A helical minibinder against a Moraxella Mor family protein

The starting design was a 94-residue helical minibinder lying against the helices of a Moraxella protein from the Mor transcription activator family. Every statement about binding here rests on a computed assessment of the interface, and the structures too were predicted, not measured.

Target sequence: MKVDIHTMTHTDTITDMLPEQIKELACLIGLTATLTLVDKFGGLSFEMPHSTNTKNGKWLVRELGADIANVLIDRHKGEKLYINNCDALRVYLRNQALVGAILACMETGTSQHRAIQETAPVFGITERRAYEILKEMTAGKAQLNLF

Starting design: MERWVEIFLASLLSAAAKAGNHSELLFKARITYRSFLGHLDPKEEEEFIEFLKSGDAAEIIEKLAARYYKDKDDPKAKRVIEAVQKFLKELAEQ

A model of the two together, with the target as the first chain:
Amino acid sequence: MKVDIHTMTHTDTITDMLPEQIKELACLIGLTATLTLVDKFGGLSFEMPHSTNTKNGKWLVRELGADIANVLIDRHKGEKLYINNCDALRVYLRNQALVGAILACMETGTSQHRAIQETAPVFGITERRAYEILKEMTAGKAQLNLF
Amino acid sequence: MERWVEIFLASLLSAAAKAGNHSELLFKARITYRSFLGHLDPKEEEEFIEFLKSGDAAEIIEKLAARYYKDKDDPKAKRVIEAVQKFLKELAEQ
Repeated sequence: MKVDIHTMTHTDTITDMLPEQIKELACLIGLTATLTLVDKFGGLSFEMPHSTNTKNGKWLVRELGADIANVLIDRHKGEKLYINNCDALRVYLRNQALVGAILACMETGTSQHRAIQETAPVFGITERRAYEILKEMTAGKAQLNLF
Repeated sequence: MERWVEIFLASLLSAAAKAGNHSELLFKARITYRSFLGHLDPKEEEEFIEFLKSGDAAEIIEKLAARYYKDKDDPKAKRVIEAVQKFLKELAEQ
């Protein structure tokens, strides 16, 4: 079976993979602002400011805009809001990026073995692990629906 | 251009093509970038940021996309390329 980059262009939605806390945040402030918080503070507690004039308040306004910052402050001021790291999602997306890179290399005529040799070090994993991930994520044509 | 840069840019194109919306694209792109950053020394990272500021990345993205999208006038391909280029510009400005 030939696997190519166009098979990998099938749209997927990460929303279904989000922890419930993160889905609730997305309902409150939208997905873009929520993912910004996960990106910056995933696995950490964000000390919600009492106003936009503090260090964290200025950060919220700069990164999310004043309207979203005020919504967060109104709902959560004074709280230490734990932000889920979304570990499973992060691993899945890293693996997806790895597979995308391997397949892209193969589209240029590179053998699978060589593509893995060139790609695995860039991702900081072993060639054996990269092969396992590739095999798992492209196993049978049924797995192509995930991309 | 360094081989790892080409690999990184190809990964971004693949991730962007799979995103269902701009928010997903940004998150996927940041995860992809952080996967690569963990394996760059400070000199390599500085060189990469200078490469992004040079504007050459935009041209390379178009060349790589031409290998994966057979019709370069495809509206989907143009949106993906444009989104990746925008992400890279924003990345260089941080």

The binder's first helix ran past target A97, A101 and E118. Its second set F27 among target L35, V38, L89 and L93, with S35, F36 and H39 farther along by target V122 and F123. The fourth helix reached target A104 and T108. This design served as the first parent sequence.

The likely effect of the first change, E to L at binder position 6, was much weaker binding. The model could no longer place the binder reliably. E6 had made no steady target contact, so the contacts offered no explanation.

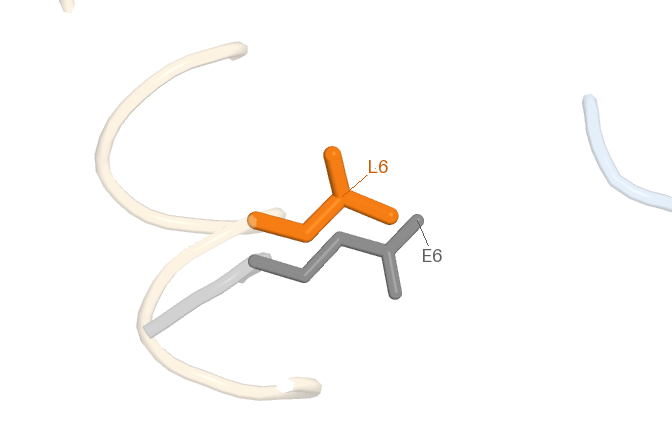
E to L at position 6, with the old side chain gray and the new one orange; target residues, blue in these close-ups, are too distant to appear. Dashes in these pictures mark polar contacts in a single prediction; the text goes by what most predictions agree on, which may be fewer bonds.

F to L at position 27, assessed against the target, gave a large predicted loss in affinity. The ring had rested among target L35, V38, L89 and L93, and with leucine no dependable binding mode emerged. The smaller side chain probably underfilled this hydrophobic pocket.

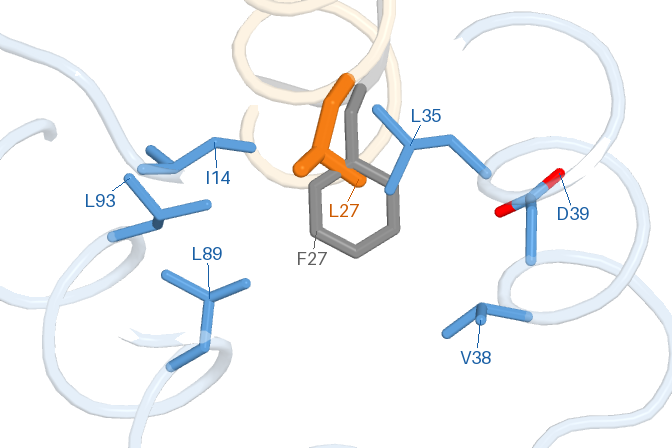
F to L at position 27, laid onto the parent's pose, with target L35, V38, L89 and L93.

For G to S at position 20, the bottom line was improved predicted binding. This loop glycine had only grazed target T11 and D12, whereas serine hydrogen-bonded to the D12 backbone. That foothold apparently outweighed the loss of binder H39's bonds to the backbone of target F123 and G124. The serine joined the parent sequence.

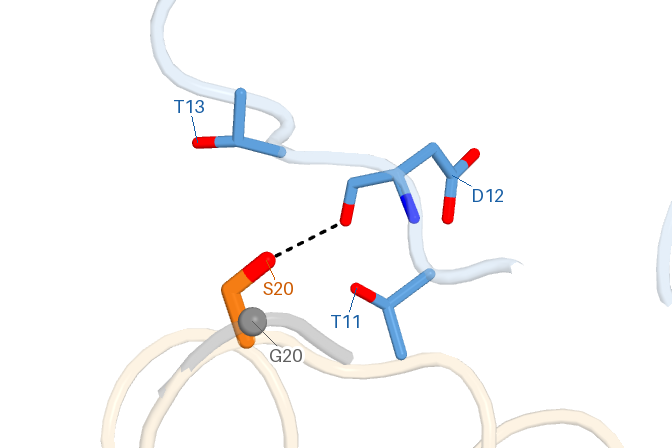
G to S at position 20, with target T11, D12 and T13.

Following S to N at position 14, the modelled complex was less stable. Serine, in the first helix, had touched target L146 and F147 and hydrogen-bonded to the L146 backbone. Asparagine gave these up and lay against target G100, perhaps because it was too bulky to sit the same way.

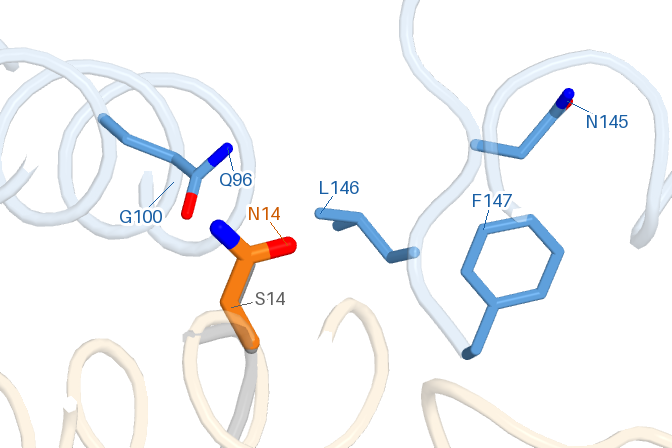
S to N at position 14, with target G100, L146 and F147.

Changing K to A at position 28 was expected to strengthen binding. Alanine kept the contact with target L93 but surrendered a salt bridge to target D12, while binder R3 gained a hydrogen bond to target T110. An exposed salt bridge often earns little against the cost of ordering a lysine, which may have been the case here. The alanine was kept.

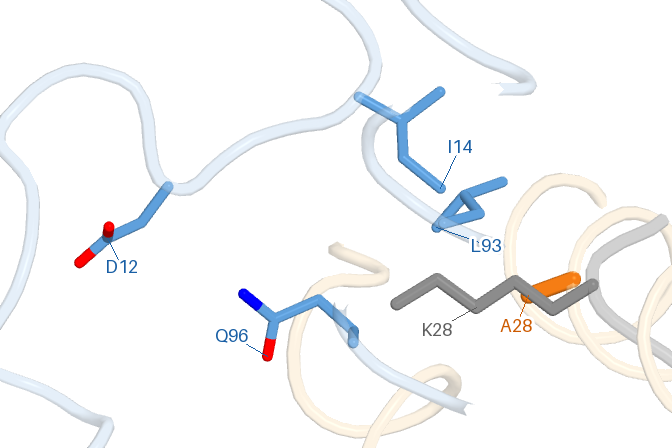
K to A at position 28, with target D12, I14 and L93.

A design with R to H at position 3, L to I at 13 and F to L at 36 showed a large loss in computed affinity. The binder shifted. Histidine still hydrogen-bonded to target E118 but lacked arginine's salt bridge there and its bond to target T110. I13 lost touch with target F147, while L36 still met target V122 and F123. Losing the long, charged arginine was a plausible cause, but no change was isolated.

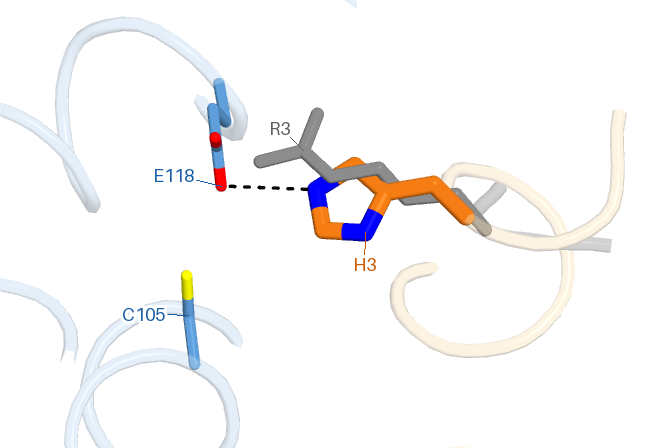
R to H at position 3, the old binder laid onto the new pose, with target C105 and E118.

With L to I at position 13 and F to G at 27, the prediction came down to far poorer binding. The binder found no reliable placement. L13 had touched only target F147, while F27 had filled the pocket around target L35 and L93. Glycine would empty that pocket and loosen the helix, making it the likelier cause, though the isoleucine could have contributed.

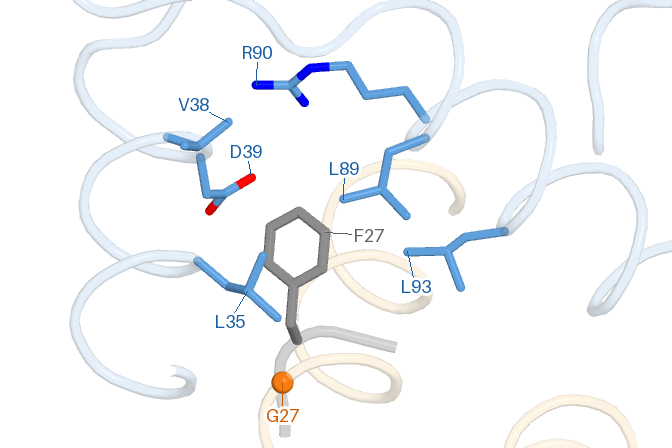
F to G at position 27, with target L35, V38, L89 and L93.

After E to L at position 6, S to A at 11 and A to L at 92, the predicted complex was more stable. A11 traded serine's backbone hydrogen bonds for nonpolar contact with target A97 and A101, a reasonable match of methyl groups. L6 just brushed target A104 and T108, and L92, in the fifth helix, made no steady contact. All three were carried forward, with the credit unassigned. L6 had fared badly alone in the starting design, so its effect seemed to depend on context.

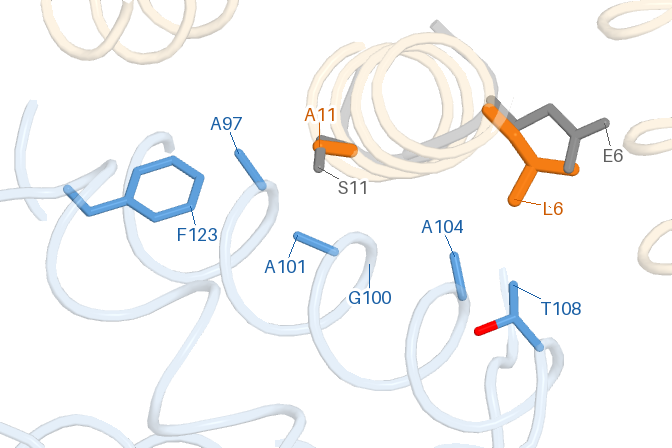
S to A at position 11 and E to L at 6, with target A97, A101, A104 and T108.

I to Y at position 7 was likely to make binding much weaker. Isoleucine had sat against target A101 and C105. Tyrosine reached toward target T119, V122 and F123, the binder shifted, and its R3 lost hydrogen bonds to target T108 and T110. The rigid ring probably needed more room than the site offered.

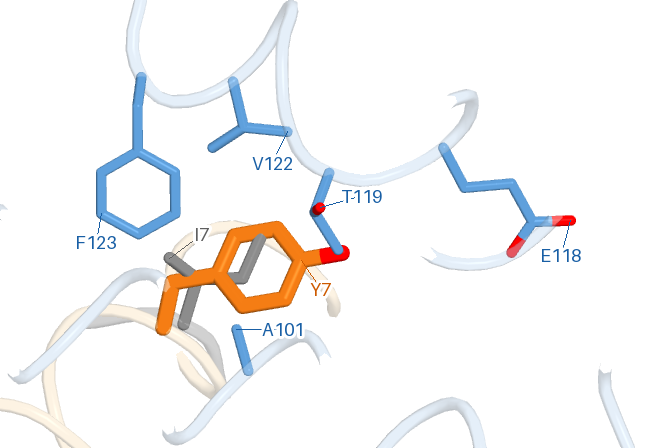
I to Y at position 7, the old binder laid onto the new pose, with target A101, T119, V122 and F123.

The design with I to M at position 7 and S to A at 23 gained predicted affinity. Methionine kept the contact with target C105 but not A101. A23 stayed against target L31 and T32, without serine's hydrogen bond to T32. A flexible chain may have fitted the first site, and a helix-favoring methyl the second, but their effects were not separated. Both entered the parent sequence.

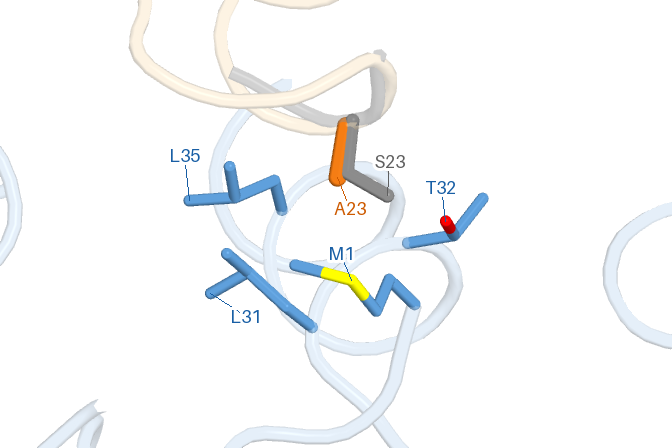
S to A at position 23, with target L31, T32 and L35.

For S to I at position 35 with R to K at 67, the computed verdict was far poorer binding. No trustworthy arrangement of the complex emerged. S35 had lain against target F123, and R67 had formed a salt bridge with target E107. Lysine preserved the charge, so crowding by isoleucine was the more natural suspicion.

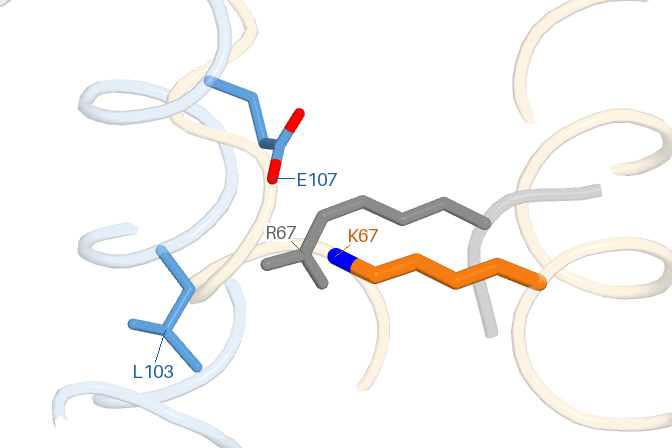
R to K at position 67, laid onto the parent's pose, with target L103 and E107.

Following S to I at position 35 alone, the modelled complex was much less stable. Again the binder could not be placed with confidence, so this change sufficed without the lysine. A branched side chain probably could not fit where serine met target F123.

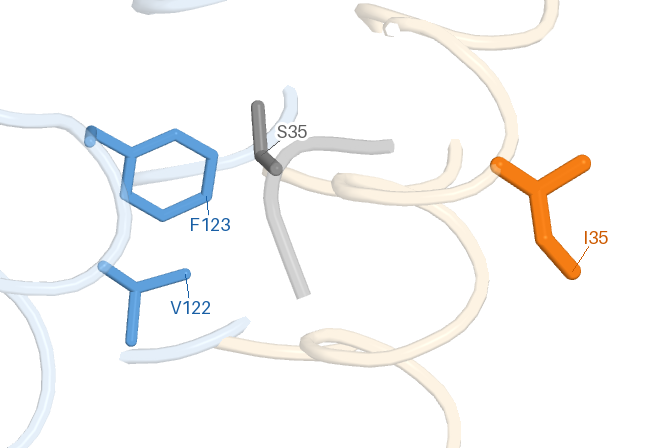
S to I at position 35, laid onto the parent's pose, with target V122 and F123.

The likely effect of K to T at position 18 was binding neither stronger nor weaker. Threonine touched target Y92 and Q96 just as lysine had, suggesting that neither length nor charge mattered much here. The parent sequence retained lysine.

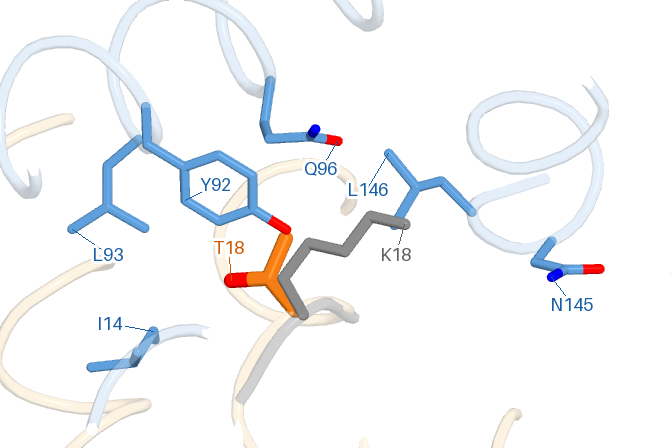
K to T at position 18, with target Y92 and Q96.

S to N at position 14, tried on this later parent sequence, brought a large loss in predicted affinity. Serine now hydrogen-bonded to the backbone of target Q96. Asparagine kept that bond and added contacts with target G100 and L144, but binder Y68 lost its bond to the G100 backbone. Crowding near G100 would fit both this result and the earlier one.

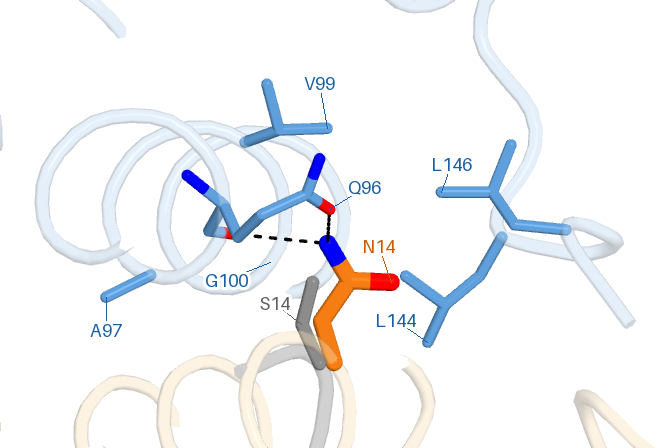
S to N at position 14, with target Q96, G100 and L144.

Pairing S to N at position 14 with L to R at 26 came out as poorer predicted binding. Asparagine again lay against target G100, despite additional hydrogen bonding to target Q96. Neither residue at position 26 made steady target contact, and the contacts did not explain why the loss was milder than with asparagine alone.

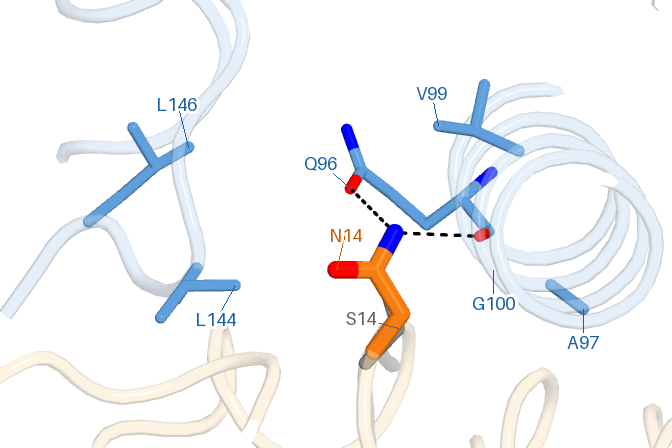
S to N at position 14, with target Q96, A97 and G100.

After S to I at position 35 and Y to M at 68, the computed complex was far less stable, and its arrangement was uncertain. Y68 had touched target L146 and hydrogen-bonded to the target G100 backbone, a bond methionine's side chain could not donate. Since I35 alone had been so damaging, the methionine's own effect remained unknown.

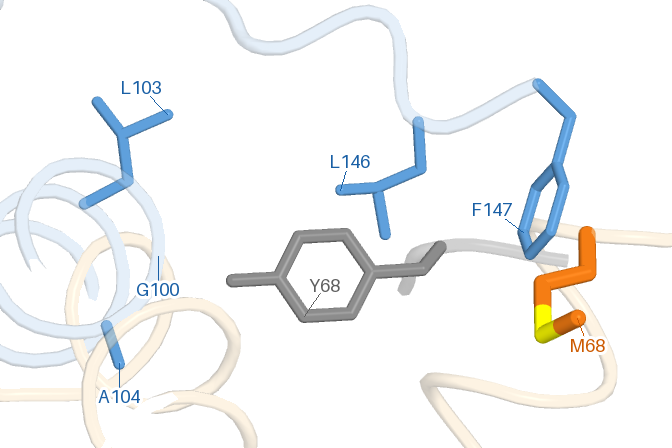
Y to M at position 68, laid onto the parent's pose, with target G100, A104 and L146.

The best design overall was the parent sequence carrying L6, M7, A11, S20, A23, A28 and L92. It was predicted to bind far better than the start, with a confidently modelled interface.

Final design: MERWVLMFLAALLSAAAKASNHAELLFAARITYRSFLGHLDPKEEEEFIEFLKSGDAAEIIEKLAARYYKDKDDPKAKRVIEAVQKFLKELLEQ

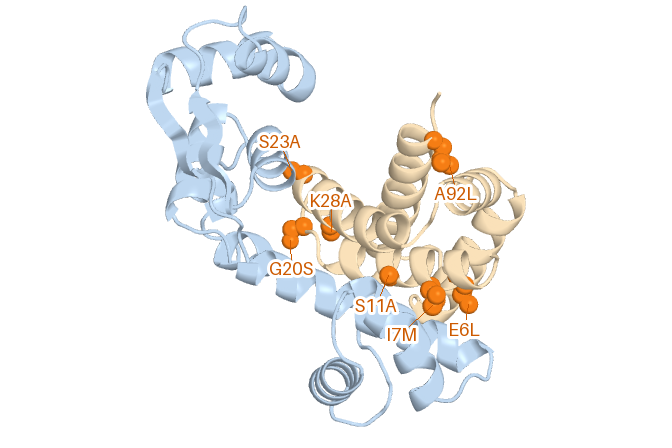
The whole final complex, with the target pale blue, the binder pale orange and the side chains that differ from the start as orange spheres.

Against this target, the predictions favored a large aromatic at binder position 27, filling the pocket of target L35, V38, L89 and L93. They favored small residues where the helices came close: serine at 14 by target Q96 and G100, serine at 35 against target F123, and alanine at 28 by target L93. Serine at 20 offered a hydrogen bond to target D12. Alanines at 11 and 23 and methionine at 7 also fitted, though each arrived with other changes. Binder R3 and R67 paired with target E118 and E107, and Y68 bonded to the target G100 backbone, but none was tested alone. The changes to avoid, by these predictions, were shrinking F27 and introducing tyrosine at 7, asparagine at 14 or isoleucine at 35.